# Designing a nanobody against a Verrucomicrobiota metallopeptidase

The target is a metallopeptidase family protein from Verrucomicrobiota, possibly a single domain of it.

Target sequence: MRLPKYDWPKLERIAGTVVKACLDDLPDEIRDQAGKVTCLYRHYHPNAPHVDPEAMYMLGEYISYGEDSGSIDESGVIALYLGAIAWYCEDEDFVFEDEVQTTFLHELGHHFGWDEEEVEERGL

Starting nanobody, numbered sequentially along its chain: EVQLVESGGGQVETGGSLRLSCQASGSTFSILLMAWFRQRPGKEREFVATIFAANGETTYGSSVKGRFTISRDNAKSTVYLQMNSLKPEDTAVYYCYALSRSGQSWGQGTQVTVSS

Co-folded model of the target and the binder:
Amino acid sequence: MRLPKYDWPKLERIAGTVVKACLDDLPDEIRDQAGKVTCLYRHYHPNAPHVDPEAMYMLGEYISYGEDSGSIDESGVIALYLGAIAWYCEDEDFVFEDEVQTTFLHELGHHFGWDEEEVEERGL
Amino acid sequence: EVQLVESGGGQVETGGSLRLSCQASGSTFSILLMAWFRQRPGKEREFVATIFAANGETTYGSSVKGRFTISRDNAKSTVYLQMNSLKPEDTAVYYCYALSRSGQSWGQGTQVTVSS
């Protein structure tokens, strides 16, 4: 299984601009409640495709650095998998910038204690 | 996308109570948090209260803590702000806010006037 290739510097520049605009547009108190997050721009999840072929479809990931996940002031890392996002957008005819924002905000939701399994079970 | 409509504003005497409502529509399951902000005459918009969608945790601005309560009715996609022990300095336009996976949204605002 081979991973699609893209113009990585271009995708990283676009994604960085989208994430910065998203964070800059938040009200100060909302940004403070989001805590300090670092955003990493990767091509694909490191397990893709050899360790886990399904990892090539992972659009993003939230990585917590603490056991106190109930603290919204904790630091965290959001990884965006730009190759997966680009491929998803091509397959679904979506706009890359919009999906970067959607994926980023989805992962930020995990910082707020969002349970992916519970939300999906409730619908949409 | 999420759209927000506030209601429940009006005029009330010092010491009185009001309940504001904010109804969300659109992609409401994508909402990460909802909040109330207010803008007092001649002042910048300021934070009032937040409720997180996932766990229902709430936070409050220092000037309203203990007097205001934010709550949510998920079945109606509605967030409320119960305002008790109102003071003239609470006079403001109150704005509903939502952060969702599609971005942020603001309501049009509802006027609250607290008379002496």

All structures and outcomes here were computed rather than measured, with each effect judged by comparing predicted interfaces.

## Mutant 1

The first replacement was Leu32 to Phe in CDR1, where leucine lay against target Gly109, Phe112 and Trp114. The predicted effect on binding was favorable.

Phenylalanine kept those partners and reached target Leu105, while binder Phe29 gained a backbone hydrogen bond to target Trp114. Glycine leaves room on a helix surface, which the larger ring probably filled better. This mutant became the template, the best design so far.

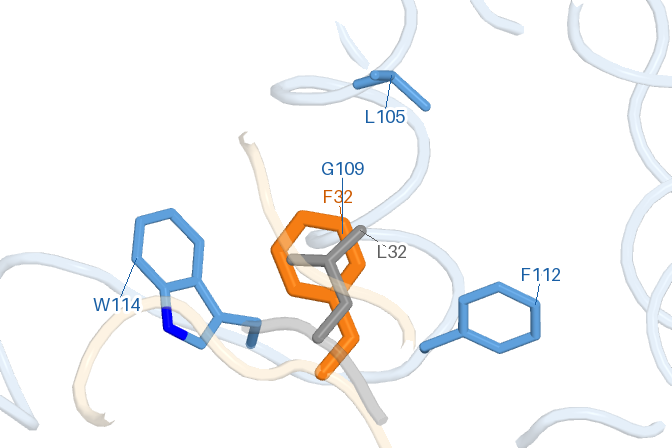
Leu32 to Phe beside target Leu105, Gly109, Phe112 and Trp114, with the old side chain gray, the new one orange and target residues blue. Here and below, any dashes link polar atoms that lie close in one sampled model; the text goes by what most predictions agree on, which may be fewer bonds.

## Mutant 2

Next came Phe29 to Gln, at the CDR1 residue whose backbone bonded to target Trp114. Modelled binding paralleled the template's.

Glutamine kept the bond, which does not require a particular side chain. The template was unchanged.

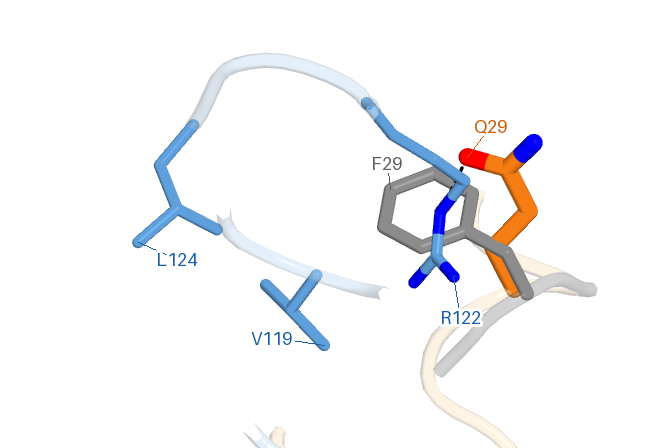
Phe29 to Gln near target Val119, Arg122 and Leu124.

## Mutant 3

CDR3 received Ser100 to Asp and Arg101 to Gln. Serine grazed target Leu105; arginine rested on target His106 and Trp114 and formed a salt bridge with Glu116. This mutant was predicted to match the template in binding.

Asp100 stayed peripheral, and Gln101 hydrogen-bonded to target His106. That bond and new CDR1 packing on target Leu124 and Trp114 may have offset the lost salt bridge. Neither replacement was kept.

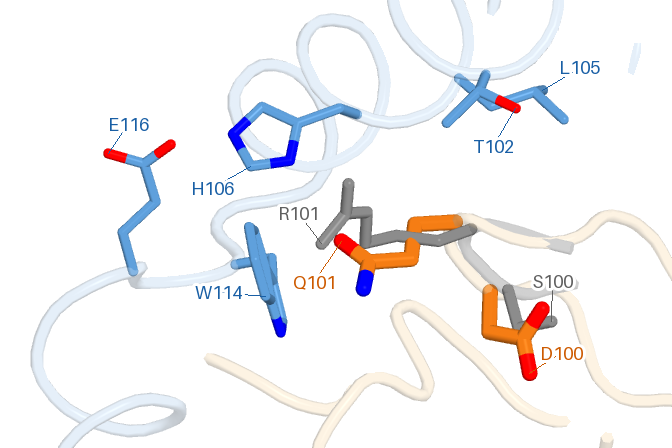
Ser100 to Asp and Arg101 to Gln with target Leu105, His106, Trp114 and Glu116.

## Mutant 4

Phe29 to Trp was paired with Phe32 to Asn. The former residue supplied the backbone bond to target Trp114, and the latter covered the patch of Leu105, Gly109, Phe112 and Trp114. Next to the template, the mutant was expected to bind worse.

Trp29 traded the bond for packing on target Val119 and Leu124, while Asn32 lost Leu105 and Trp114. A small amide likely suited that nonpolar patch poorly, although either replacement could have contributed.

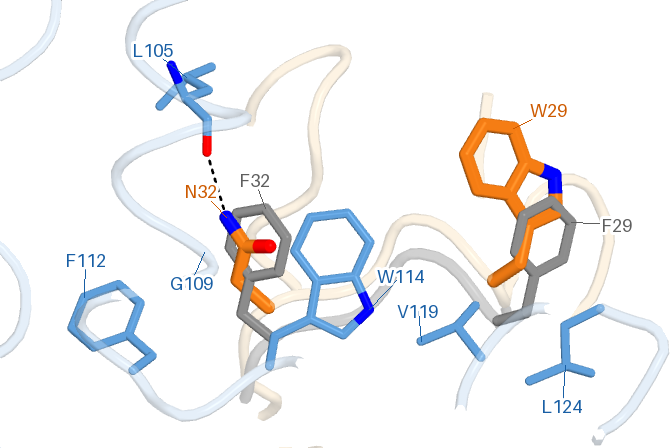
Phe29 to Trp and Phe32 to Asn among target Leu105, Phe112, Trp114, Val119 and Leu124.

## Mutant 5

Phe32 to Ser altered the ring on the same patch, and Leu99 to Ile altered a CDR3 contact with target Leu26. The prediction was a large loss of affinity.

No reliable complex emerged, so new contacts could not be read. Serine may have left the patch uncovered, and isoleucine's branching may have fitted poorly. The pair was discarded.

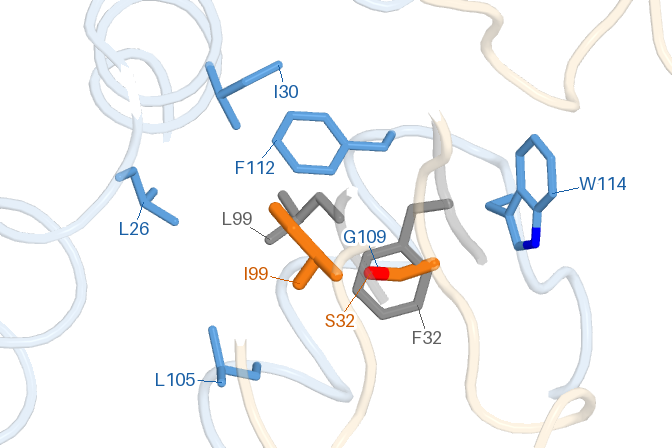
Phe32 to Ser and Leu99 to Ile with target Leu26, Leu105, Phe112 and Trp114.

## Mutant 6

This mutant combined Ala54 to Ser in CDR2 with Gln104 to Asn in CDR3. Alanine touched target Gly113, and glutamine hydrogen-bonded to the backbone of target Asp25. In predicted binding, the pair outperformed the template.

Asn104 preserved its bond. Ser54 stayed against target Gly113, hydrogen-bonded to the Phe112 backbone and used its own backbone to bond with Arg122. A small hydroxyl plausibly suited this helix end, though neither replacement was tested alone. Both entered the template.

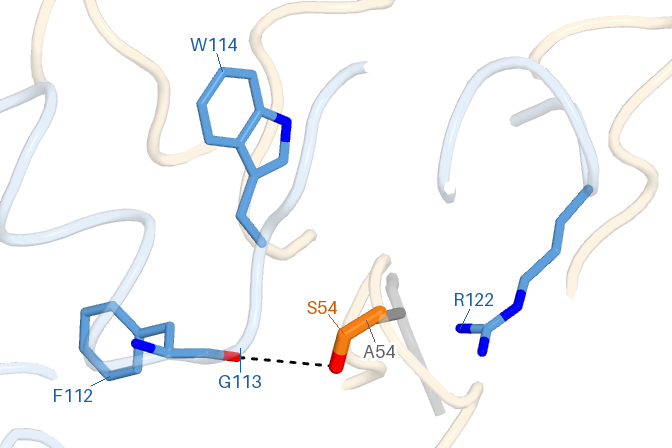
Ala54 to Ser beside target Phe112, Gly113, Trp114 and Arg122.

## Mutant 7

The replacements were Phe52 to Tyr, Ser54 to Asp and Ser100 to Arg. In CDR2, Phe52 lay on target Ile72 and Phe112, and Ser54 bonded to Phe112 and Arg122; Ser100 skimmed target Leu105. The computed effect on binding was strongly unfavorable.

The binder could not be placed with confidence. Aspartate normally cannot donate a hydrogen bond as serine does, and tyrosine added polarity to a nonpolar contact, but the cause remained unresolved.

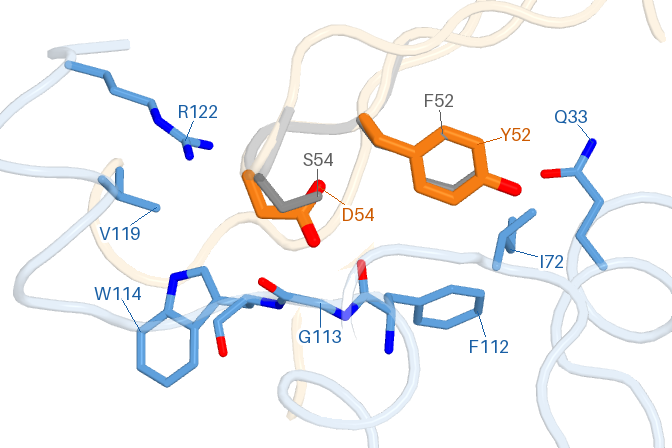
Phe52 to Tyr and Ser54 to Asp, overlaid on the template's pose, with target Ile72, Phe112 and Arg122.

## Mutant 8

Ser30 to Lys in CDR1 accompanied Ser100 to His. These serines only brushed target Trp114 and Leu105, respectively. The mutant's modelled binding underperformed the template's.

Both new side chains remained just as marginal, so the contacts did not explain the decline. The template stood.

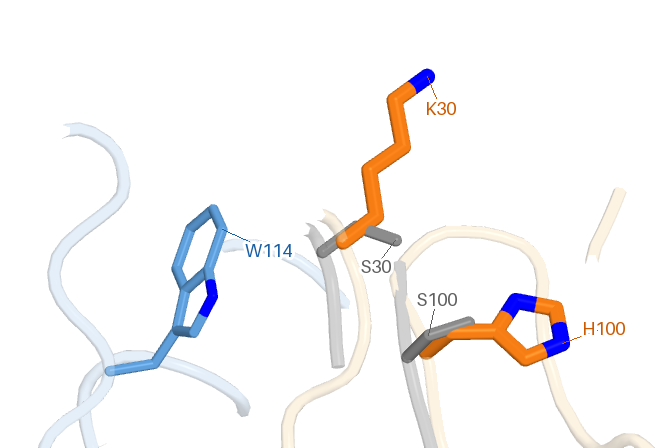
Ser30 to Lys and Ser100 to His, with target Trp114.

## Mutant 9

Here the replacements were Phe29 to Tyr, Leu33 to Met and Ser102 to Gly. In CDR1, Phe29 bonded to target Trp114 and touched Glu120, while Leu33 bridged target Ile30 and Phe112. Ser102 in CDR3 grazed target Leu105. This mutant was predicted to bind far below the template's level.

Tyr29 exchanged its contacts for target Leu124, which binder Arg72 no longer touched. Met33 lost target Phe112, and Gly102 stayed peripheral. Loosened CDR1 packing, perhaps with a more flexible CDR3, could account for the drop.

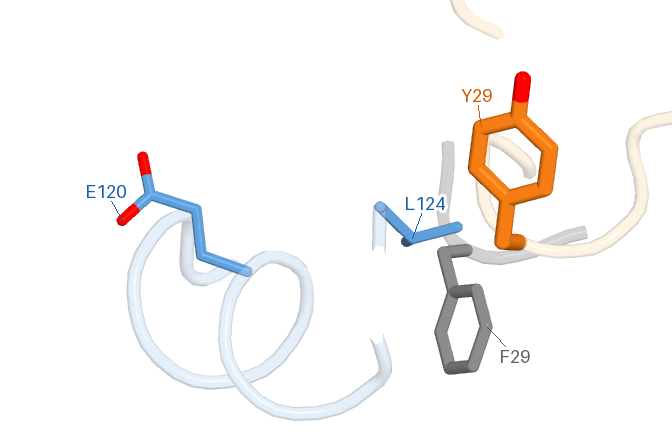
Phe29 to Tyr near target Glu120 and Leu124.

## Mutant 10

Ile31 to Thr, Phe32 to Tyr and Ser54 to Gly came together. Ile31 in CDR1 skimmed target Trp114, Phe32 covered the patch around Gly109, and Ser54 bonded to Phe112 and Arg122. Compared with the template, binding was expected to be much worse.

The binder shifted. Thr31 gained packing and a backbone bond with target Trp114, but Tyr32 hardly reached the target, and positions 29 and 54 lost their hydrogen bonds. Those losses probably outweighed the gain.

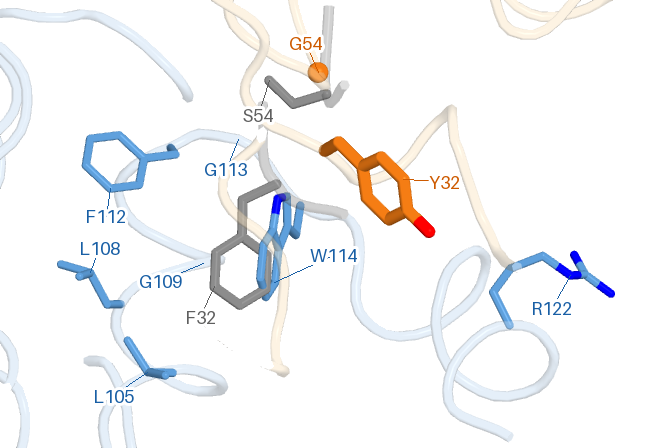
Phe32 to Tyr and Ser54 to Gly with target Gly109, Phe112, Trp114 and Arg122.

## Mutant 11

This mutant carried Ile31 to Phe, Phe32 to Arg and Asn104 to Ile. The old residues respectively brushed target Trp114, covered the Gly109 patch and bonded to the Asp25 backbone. Affinity was predicted to fall sharply.

No dependable pose was found. Arginine would bring charge onto a nonpolar surface, and isoleucine's side chain cannot hydrogen-bond, so several causes were plausible. None was retained.

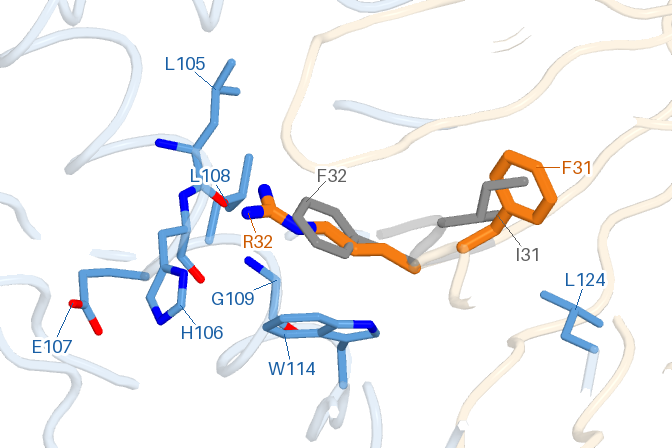
Ile31 to Phe and Phe32 to Arg, overlaid on the template's pose, with target Leu105, Gly109, Trp114 and Leu124.

## Mutant 12

Phe32 to Tyr was combined with Leu33 to Thr and, in CDR3, Tyr97 to Trp. Phe32 sat over target Gly109, Leu33 joined Ile30 and Phe112, and Tyr97 rested on Pro27 and Ile30. The set ranked below the template in predicted binding.

Trp97 kept its partners. Tyr32 gained target His106 but lost Phe112, and Thr33 lost target Ile30. CDR2 picked up contacts with target Ile30 and Ile72, apparently too little to compensate.

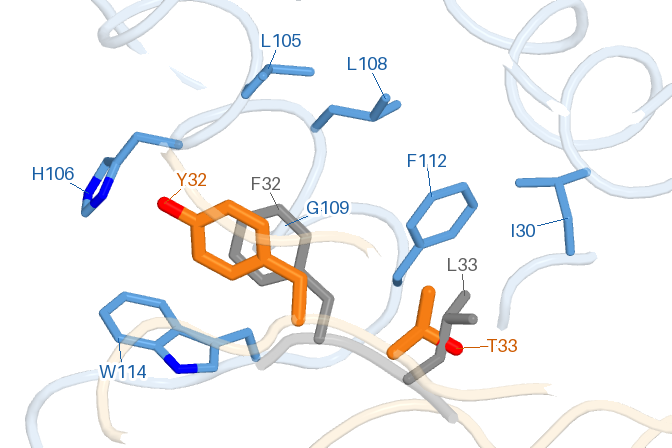
Phe32 to Tyr and Leu33 to Thr among target Ile30, His106, Gly109 and Phe112.

## Mutant 13

Leu33 to His and Phe52 to Met changed residues that shared target Phe112 and also touched Ile30 and Ile72, respectively. The predicted effect on binding was highly unfavorable.

The complex was too uncertain to interpret. A polar ring and a flexible chain may together have undermined the nonpolar packing around target Phe112.

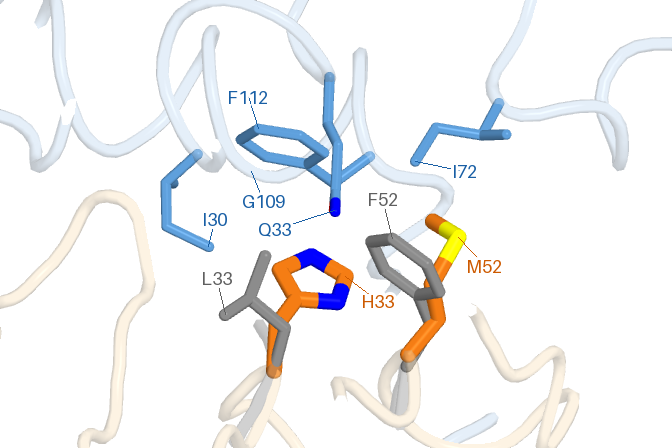
Leu33 to His and Phe52 to Met, overlaid on the template's pose, with target Ile30, Ile72 and Phe112.

## Mutant 14

Phe52 to Trp stood alone, changing the ring that lay against target Ile72 and Phe112. Modelled binding fell short of the template's.

Tryptophan kept target Phe112 and hydrogen-bonded to Gln33, but lost Ile72; binder Arg72 also left target Leu124. The bulkier ring probably fitted less well despite its new bond, and phenylalanine stayed.

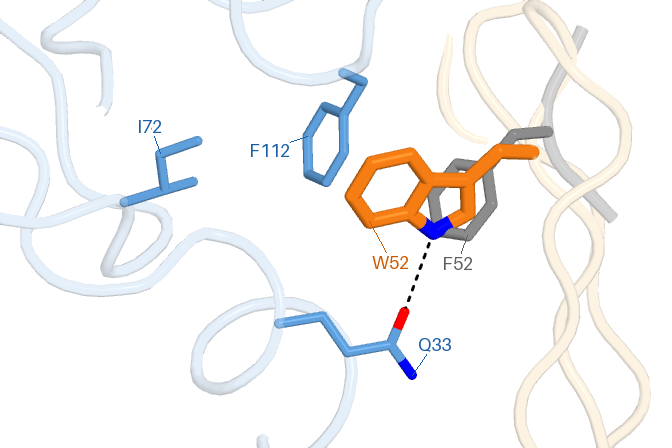
Phe52 to Trp with target Gln33, Ile72 and Phe112.

## Mutant 15

CDR3 received Tyr97 to Ile, Ser100 to Lys and Asn104 to His. Tyr97 lay on target Pro27 and Ile30, Ser100 grazed Leu105, and Asn104 bonded to the Asp25 backbone. This mutant was computed to bind far less well than the template.

It yielded no trustworthy pose. Removing the ring from the proline contact or disturbing the hydrogen bond could have been responsible.

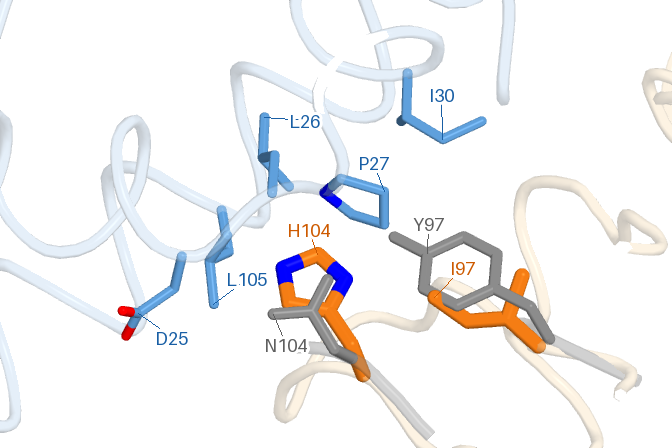
Tyr97 to Ile and Asn104 to His, overlaid on the template's pose, with target Asp25, Pro27 and Ile30.

## Mutant 16

The replacements were Leu33 to Trp and Arg101 to Tyr. Leucine spanned target Ile30 and Phe112, and arginine lay along His106 and Trp114. Beside the template, the mutant was expected to bind much worse.

Its placement was unreliable. Since a mutant with Gln101 had been tolerated, crowding by the new rings seemed likelier than loss of charge alone.

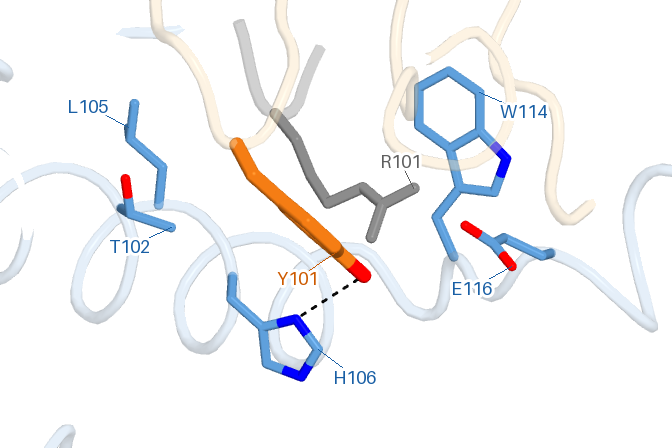
Arg101 to Tyr near target His106, Trp114 and Glu116.

## Mutant 17

Phe29 to Met was paired with Phe32 to Ile. Phe29 engaged target Trp114 and Glu120, while Phe32 covered Leu105, Gly109, Phe112 and Trp114. The prediction was a loss of affinity.

Met29 lost the backbone bond and made only glancing contact. Ile32 missed target Leu105, as the starting leucine had, suggesting that reach mattered alongside hydrophobicity. The template remained.

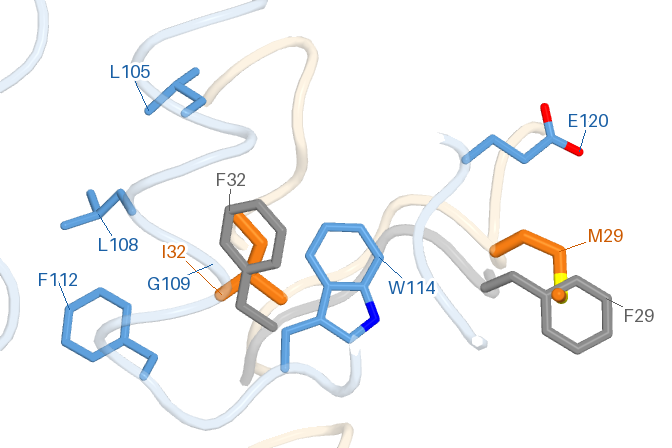
Phe29 to Met and Phe32 to Ile with target Leu105, Phe112, Trp114 and Glu120.

## Mutant 18

Thr28 to Ile and Ser30 to His in CDR1 accompanied Glu57 to Asp in CDR2. The old residues lightly touched target Leu124, Trp114 and Ile72, respectively. In predicted binding, this set surpassed the template.

His30 packed against target Glu116 and hydrogen-bonded to it, and binder Phe29 gained target Val119. Ile28 remained peripheral, and Asp57 had no consistent partner. Histidine donating to a carboxylate offered a plausible explanation, but no mutant isolated it. All three replacements were kept.

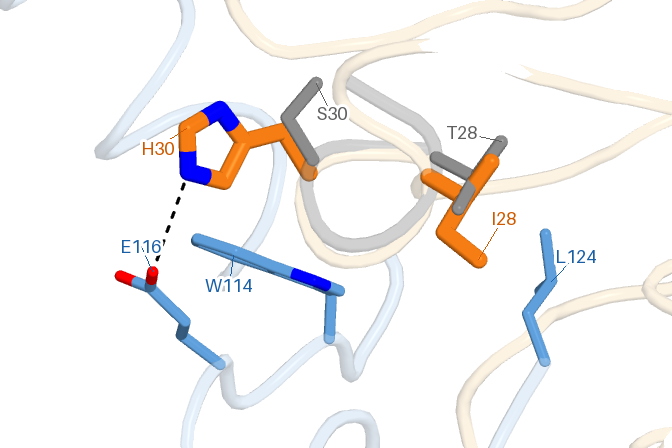
Thr28 to Ile and Ser30 to His with target Trp114, Glu116 and Leu124.

## The best design

Mutant 18 was the best overall, with a confidently modelled interface and predicted binding far better than the starting nanobody's. It carried Thr28 to Ile, Ser30 to His, Leu32 to Phe, Ala54 to Ser, Glu57 to Asp and Gln104 to Asn.

Final sequence: EVQLVESGGGQVETGGSLRLSCQASGSIFHIFLMAWFRQRPGKEREFVATIFASNGDTTYGSSVKGRFTISRDNAKSTVYLQMNSLKPEDTAVYYCYALSRSGNSWGQGTQVTVSS

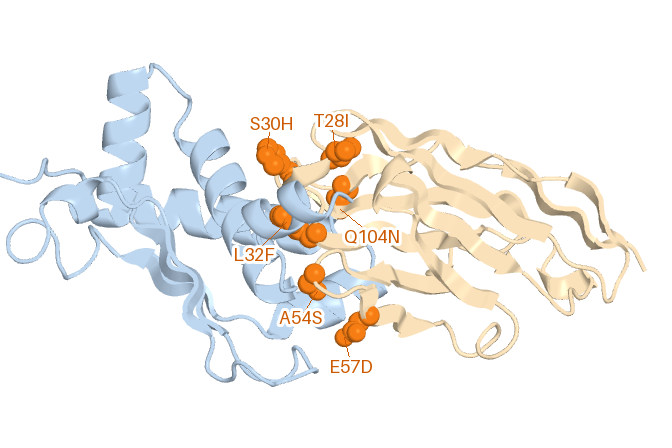
The final complex, with the target pale blue, the binder pale orange and side chains that differ from the start as orange spheres.

## What this target wants from a binder

The predictions favored a nonpolar core: binder Phe32 over target Leu105, Gly109 and Trp114, with binder Leu33 and Phe52 against target Phe112. Phe32 was the only improvement isolated by a single replacement. Binder Phe37, Tyr97, Leu99 and Trp106 covered the neighboring surface of target Leu26, Pro27 and Ile30, although the framework positions 37 and 106 were never varied.

Around that core, the favored designs offered hydrogen-bonding groups: His30 for target Glu116, a small Ser54 near Gly113 and Arg122, and an amide at 104 for the Asp25 backbone. Binder positions 29 and 101 could accept glutamine, in mutants that kept hydrogen bonds to target Trp114 and His106, respectively.

The predictions argued against smaller, polar or charged residues at 32, departures from leucine at 33, a larger ring at 52, and bulky basic residues at 100. Except for Trp52, these warnings came from combined replacements and remained tentative.